# A nanobody against a Schistosomatidae ADF-H domain

The starting design is a 114-residue nanobody set against a helical face and neighbouring strands of an ADF-H domain-containing protein from Schistosomatidae. Nothing was tested in the laboratory: all structures and effects on binding are model predictions.

Target: MSELRVAEISEDTADNLKKFKFRKSQNTVALILKIDKEALKIEPEQILEDITLNNLKDSLPYHQPRYILLSYRYEKEDGRVAFPYCLLFSTPMGSATNLKMMYTTSLTNLMHKSGVTKVFELRDLEELSDEWLQENLDRTT

Starting nanobody: QVQLVESGGGLVQAGGSLRLSCAASGSIEGAIEAGWYRQAPGKQRELVAAIFSDGSIAYADSVKGRFTLSRDNAKNTVYLQMNSLKPEDTAVYYCNVILSRMYWGQGTQVTVSS

Backbone model:
């Protein structure tokens, strides 16, 4: 039986979103968020600083969804460096359907609160790579 | 940019039916979420029904069995068939589509009279 449940943004998450938005890092930074099913709230799980996408992939479960706010160091071919801010929405196929639904229905609240405008669904963690992310970022510009 | 245009709202008697349409200016195939939210006066906006990227559909408990969400990818359109309408269904209904960005329609008023 599918159930429409929407998680709220916790105070800890709100505080971490502020810190994340005001960071002045010259490296790739990720804020990993999860839903606490009992409280029905989005909570911070981990902050990864100065990371590669392979490091990020190794930190993600392949049987549960996660939200990843990412400030990605993107060095363009002409040498310009940008730090696009985006949301990776990890929904690996091993995840329970009702859990994926809960994360998907809560996505709107997170996008509003975080101010992120770009979201990319990652249904297969093996697809996470610089090439994949750069292609998605370039397509949305 | 994707534009979303809702149609099909209006005034209807309790027990009646309406069909909402949301036409997108671009492809909605593979959207993370495509569906409908509603907001009644003085209340928070709530999710009514959504279809997800894996094809699964969820409904709010208050509309289960009465509303049916469907999608026509060839027409880039999402439909909400609303049957057995109640005065409590009165709200502005907003189309929502999440692709690589989140898009909202302007909203269409549904008013259900006793």
């Amino acid at each position: 039986m599918s159930e429409l449940r929407v998680a709220e943004i916790s105070e800890d998450t709100a505080d971490n979103l502020k810190k994340f938005k005001f960071r002045k890092s010259q490296n790739t930074v990720a804020l990993i968020l999860k839903i606490d099913k009992e409280a029905l709230k989005i909570e911070p799980e981990q902050i990864l600083e100065d990371i590669t996408l392979n490091n990020l992939k190794d930190s993600l479960p392949y049987h549960q969804p996660r939200y990843i706010l990412l400030s990605y160091r993107y060095e363009k071919e002409d040498g310009r460096v940008a730090f696009p801010y985006c949301l990776l929405f990890s929904t690996p196929m091993g995840s329970a359907t009702n859990l994926k639904m809960m994360y998907t229905t809560s996505l709107t609240n997170l996008m509003h609160k975080s101010g992120v405008t770009k979201v990319f669904e990652l249904r297969d963690l093996e697809e996470l790579s610089d090439e994949w992310l750069q292609e998605n970022l370039d397509r949305t510009t | 940019q994707v534009q979303l245009v809702e149609s099909g709202g209006g005034l209807v008697q309790a027990g009646g039916s309406l069909r909402l349409s949301c036409a997108a200016s671009g492809s909605i195939e593979g959207a993370i979420e495509a569906g409908w939210y509603r907001q009644a006066p003085g209340k928070q906006r709530e999710l009514v029904a959504a279809i997800f990227s894996d094809g699964s559909i969820a409904y709010a408990d208050s509309v289960k069995g009465r509303f049916t969400l469907s999608r026509d990818n060839a027409k880039n359109t999402v439909y909400l068939q609303m049957n057995s309408l109640k005065p409590e269904d009165t709200a502005v209904y907003y189309c929502n589509v999440i692709l690589s960005r989140m898009y909202w329609g302007q909203g269409t008023q549904v008013t259900v009279s006793s």

Numbering is sequential along each chain, not by an antibody scheme. The nanobody's CDR1 rests I32 against target F89, V119 and E121. In CDR2, F52 covers target M101, T104 and T105, while D54 forms a salt bridge with target K100. CDR3 brings I98 to target L107 and M102 to target T108 and M111, and its S100 pairs backbones with target V119.

Each round edits the nanobody and compares it with the reference, the best design so far.

## CDR2 and CDR3 at the helical face

Round 1. What does A58I do in CDR2?

Prediction: A58I ranks worse and is dropped. Both side chains lie against target M101, so the extra bulk finds no new partner and may crowd the site.

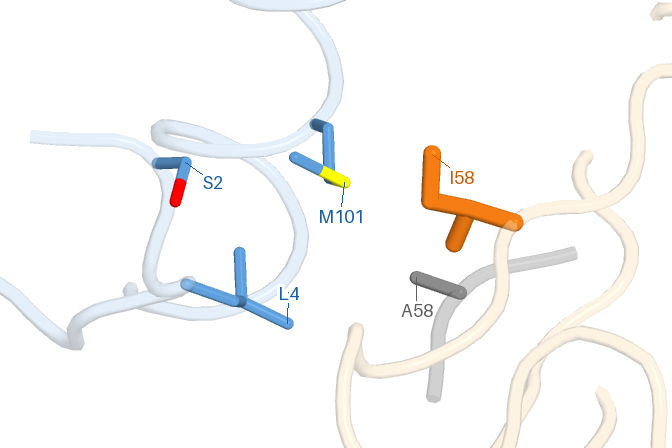
A58I near target S2, L4 and M101, with the old side chain gray, the new one orange and target residues blue. Dashes in these pictures mark polar contacts in a single prediction; the text goes by what most predictions agree on, which may be fewer bonds.

Round 2. How do Y59M in CDR2 and M102T in CDR3 fare together?

Prediction: Y59M with M102T is expected to hurt badly and is discarded. Position 59 loses its faint touch on target L4, and the nanobody moves on the target. The shorter T102 leaves target T108 and only grazes M111. That lost reach may matter, but neither edit is isolated.

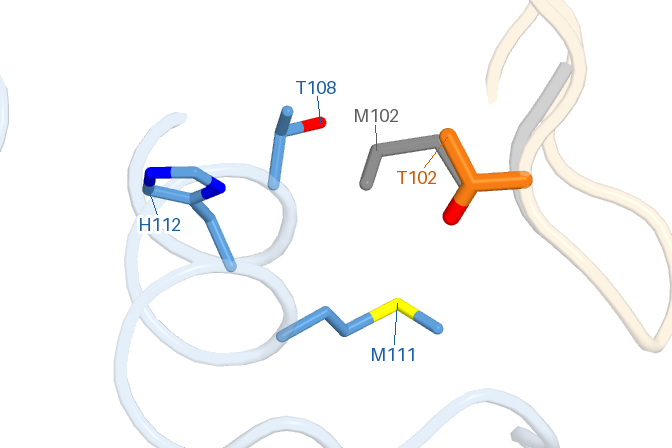
M102T with target T108, M111 and H112.

Round 3. What follows from D54S in CDR2?

Prediction: D54S is predicted to bind worse, so aspartate stays. Serine gives up the salt bridge to target K100 and merely brushes target R123. An acid probably suits these basic neighbours.

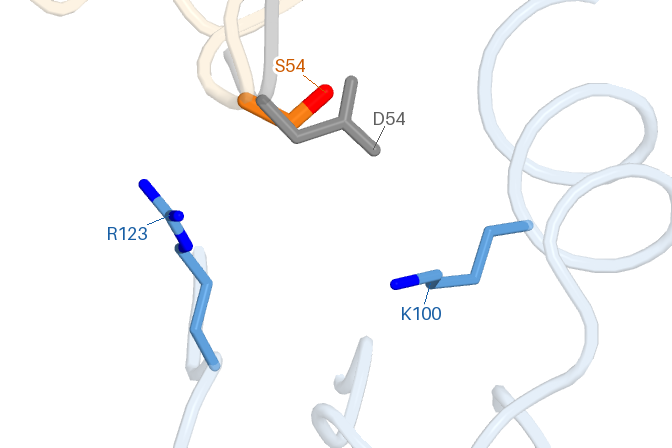
D54S with target K100 and R123.

## Position 98 in CDR3

Round 4. What happens with I98L?

Prediction: I98L is predicted to be harmful and is not kept. The contact moves from target L107 to M111 and V119. The two residues are equally large and similarly hydrophobic, so branching probably matters.

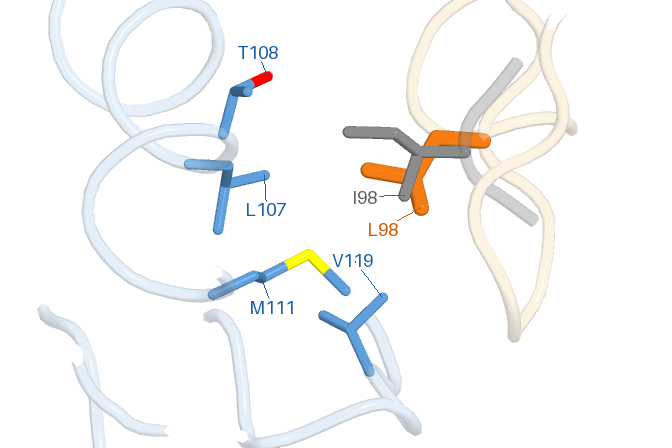
I98L among target L107, T108, M111 and V119.

Round 5. And with I98Y?

Prediction: I98Y ranks far worse, and isoleucine remains. Where I98 meets target L107, the tyrosine variant cannot be reliably placed on the target. Its ring may be too large, though no contacts can be read to support this.

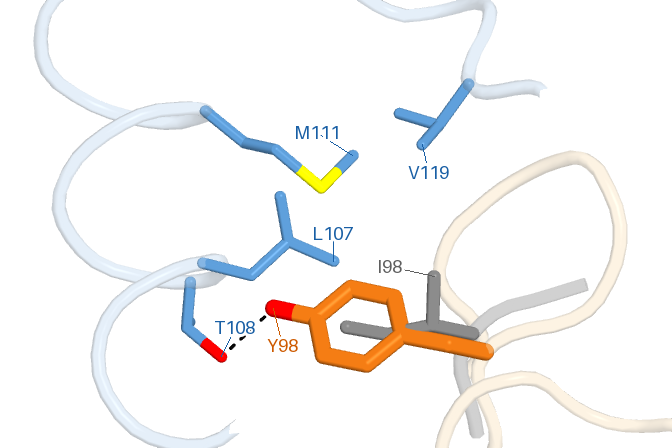
I98Y with target L107, T108, M111 and V119.

## CDR1 and CDR2 along the helix

Round 6. What does E33L do in CDR1?

Prediction: E33L is predicted to bind far better and becomes the reference. Glutamate only skims target T104, T105 and T108, whereas leucine settles against T104 and T105. Removing a poorly partnered acid from the interface is a plausible reason. The gain comes despite losing the bridge from D54 to target K100.

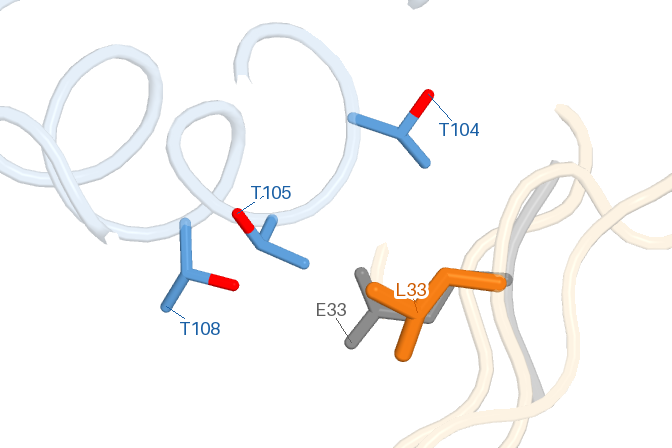
E33L beside target T104, T105 and T108.

Round 7. How does S56E fare in CDR2?

Prediction: S56E is predicted to be harmless but no help, so serine stays. Serine grazes target M101, while glutamate lies against both T97 and M101. Framework K64 also regains a hydrogen bond to the target S2 backbone. These added contacts bring no evident benefit.

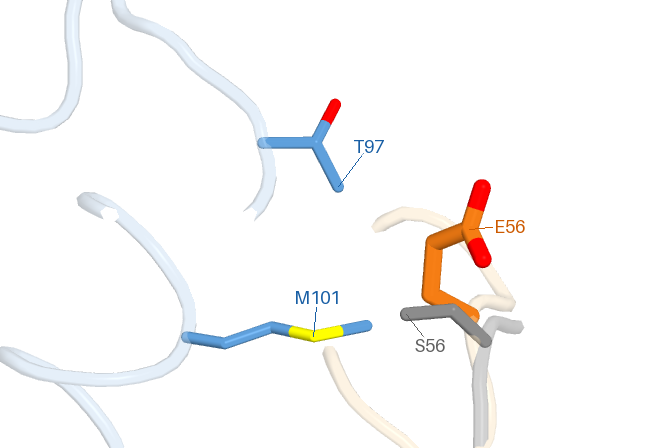
S56E near target T97 and M101.

Round 8. What comes of F52L in CDR2?

Prediction: F52L is expected to help and joins E33L in the reference. Leucine keeps target M101 and T104 but releases T105. Elsewhere, nanobody N96 gains a hydrogen bond to target T108, and I98 reaches target T108 and M111. Removing the ring may let the helix sit closer.

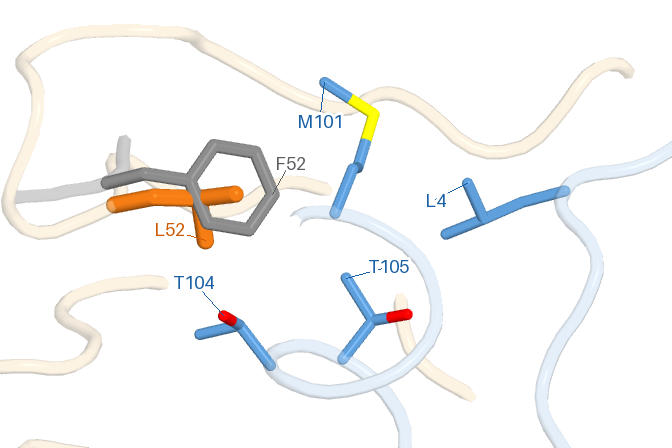
F52L with target L4, M101, T104 and T105.

Round 9. What does Y59F change in CDR2?

Prediction: Y59F ranks about level and is not adopted. The ring trades a light touch on target L4 for contact with M1, and nanobody I32 picks up target L107. The hydroxyl appears dispensable.

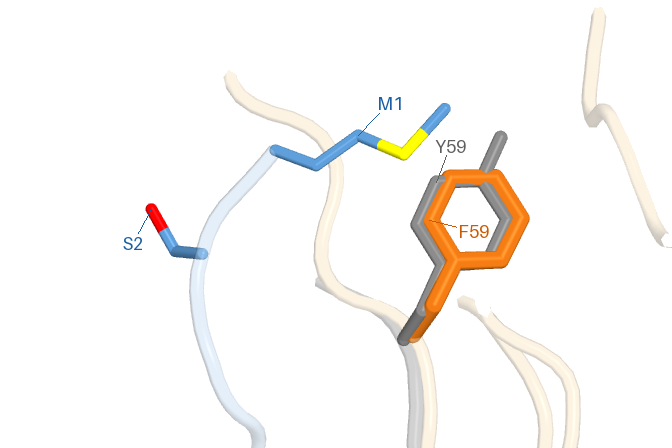
Y59F near target M1 and S2.

## CDR3 and the edges of CDR2

Round 10. How does I98E fare in CDR3?

Prediction: I98E is predicted to be very harmful and is dropped. A hydrogen bond to target T108 replaces isoleucine's packing against L107, T108 and M111. Nanobody Y37 and N96 lose contacts with T108, as does R101 with target K118. Nanobody L33 regains T105 and the D54 bridge returns, but these apparently cannot offset a charge in a hydrophobic patch.

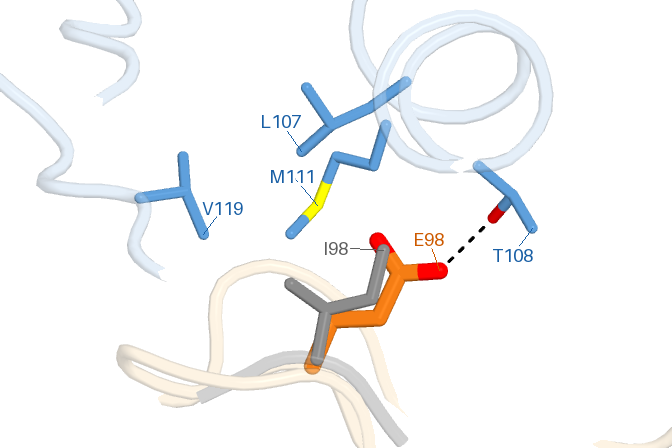
I98E among target L107, T108, M111 and V119.

Round 11. What do A58G in CDR2 and M102E in CDR3 do together?

Prediction: A58G with M102E is predicted to bind better, and both enter the reference. G58 trades alanine's contact with target M101 for light touches on S2, L4 and M101. E102 leaves target M111, stays against T108, and hydrogen-bonds to T108 and H112. Nanobody L33 regains T105 and D54 its bridge, while Y37 and N96 lose their hold on T108. The new polar bonds may help, but neither edit can be credited alone.

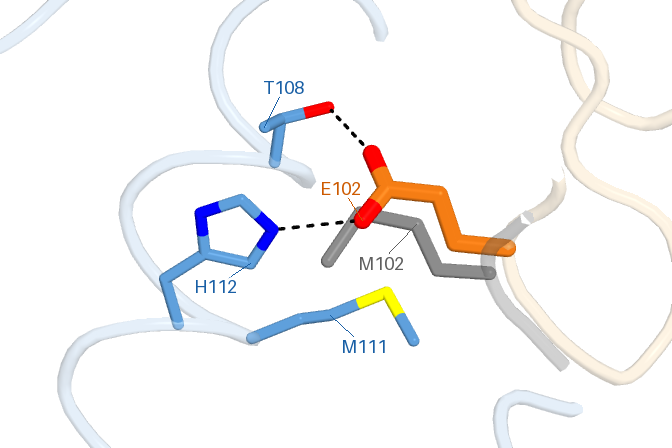
M102E with target T108, M111 and H112.

Round 12. What is the effect of L99V in CDR3?

Prediction: L99V is expected to make little difference, so leucine stays. Either residue only brushes target V119, suggesting a minor role in the interface.

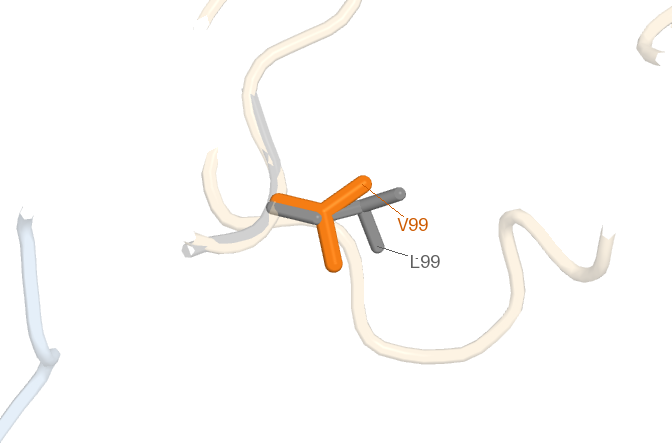
L99V, with no target residue near enough to draw.

Round 13. And of S53G in CDR2?

Prediction: S53G ranks about the same and is left out. Serine's hydrogen bond to target E121 gives way to a faint touch on R123. Nanobody Y59 swaps contact with target M1 for a backbone bond to L4. The serine's bond seems either minor or compensated.

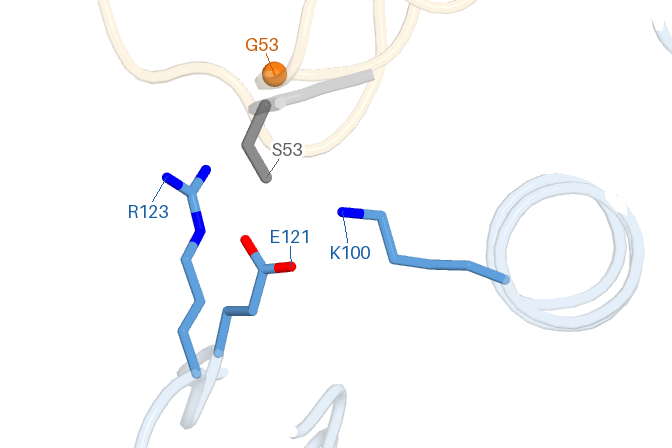
S53G near target K100, E121 and R123.

## Positions 33 and 52 and their surroundings

Round 14. How do L33I in CDR1 and L52V in CDR2 fare?

Prediction: L33I with L52V is predicted to be neutral, and both leucines remain. Position 33 still meets target T104 and T105, and position 52 still meets M101 and T104. Nanobody I98 gains target M111, while E102 moves its packing from T108 to H112. The helix seems to tolerate different aliphatic shapes here.

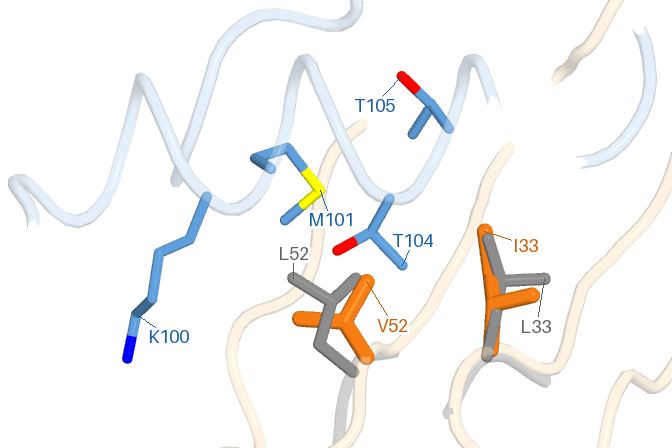
L52V and L33I with target K100, M101, T104 and T105.

Round 15. What about L33F in CDR1 with G55D in CDR2?

Prediction: L33F with G55D is expected neither to help nor to hurt, and is not kept. Phenylalanine covers target T104 and T105 as leucine does, suggesting room for a ring. Position 55 has no lasting target contact before or after.

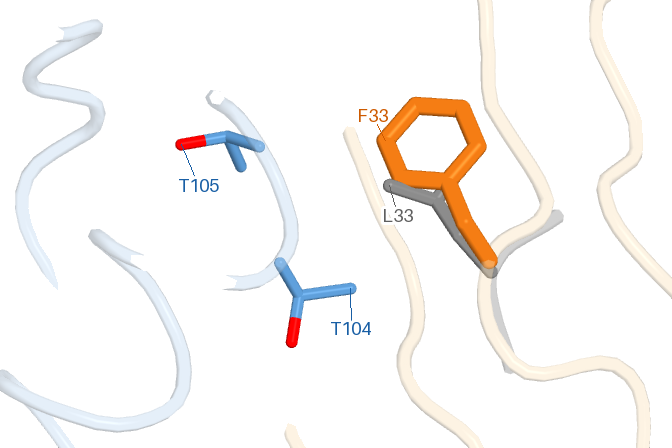
L33F beside target T104 and T105.

Round 16. What follows from L33K in CDR1 with R101M in CDR3?

Prediction: L33K with R101M ranks about level, leaving the reference unchanged. K33 keeps target T104, loses T105 and hydrogen-bonds to T108, as framework Y37 now does too. M101 of the nanobody rests against target T117. It sheds arginine's contact and possible charge repulsion with target K118, along with its bond to the T140 backbone. The edits may offset each other, but position 33 seems not to require a purely hydrophobic residue.

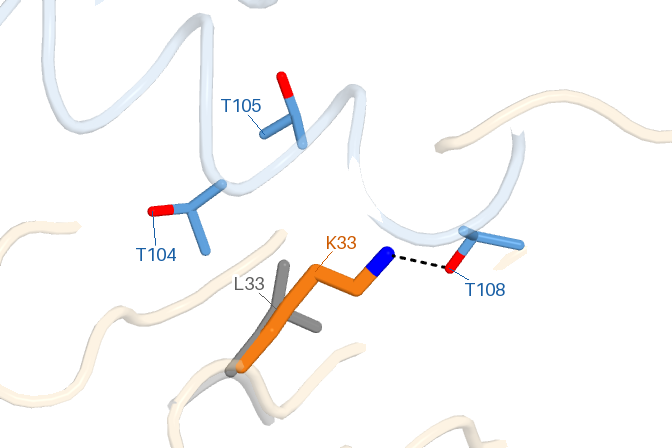
L33K with target T104, T105 and T108.

Round 17. What do L52M and Y59F do together in CDR2?

Prediction: L52M with Y59F is predicted to bind about as well and is not adopted. Methionine adds target K100 to leucine's contacts with M101 and T104. Position 59 keeps target M1 and gains backbone bonds to S2 and L4, while framework D61 comes against target E3. Again, wider contact brings no clear gain.

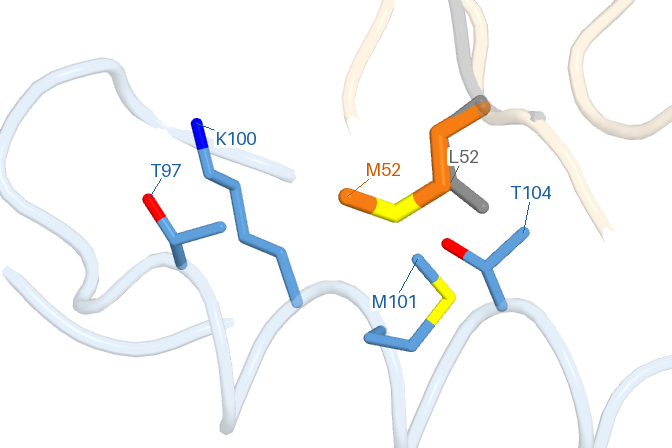
L52M with target T97, K100, M101 and T104.

## What this target wants from a binder

The best design, from round 11, carries E33L, F52L, A58G and M102E. It is predicted to bind far better than the start, with a confidently modelled interface.

Final nanobody: QVQLVESGGGLVQAGGSLRLSCAASGSIEGAILAGWYRQAPGKQRELVAAILSDGSIGYADSVKGRFTLSRDNAKNTVYLQMNSLKPEDTAVYYCNVILSREYWGQGTQVTVSS

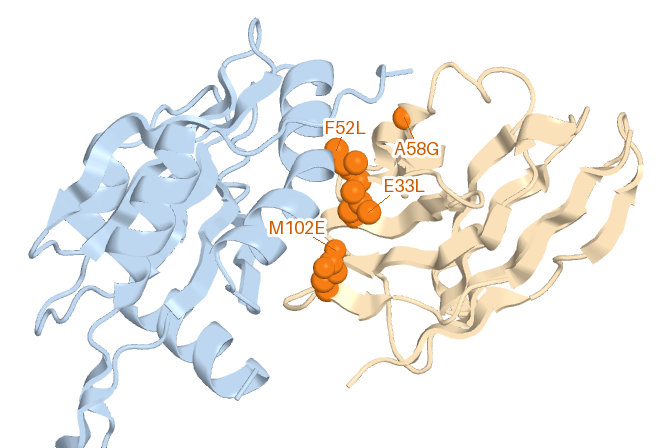
The final complex, with the target pale blue, the nanobody pale orange and side chains that differ from the start as orange spheres.

The predictions favor covering target M101, T104 and T105 with leucines at nanobody positions 33 and 52. Within paired edits, isoleucine, phenylalanine and lysine are tolerated at 33, as are valine and methionine at 52. Glutamate at 33 and phenylalanine at 52 are disfavored. Position 98, against target L107, is stricter: isoleucine ranks above leucine and far above tyrosine or glutamate.

They also favor aspartate over serine at 54, near target K100, and a small residue at 58 combined with a glutamate at 102 that reaches target T108 and H112. Isoleucine at 58 and the pairing of Y59M with M102T are best avoided.

Nanobody I32 and S100 hold the target's strands, and framework L47 meets target L4 and T105, though none of the three is varied here. The edits tried at 53, 56 and 99 are expected to add little.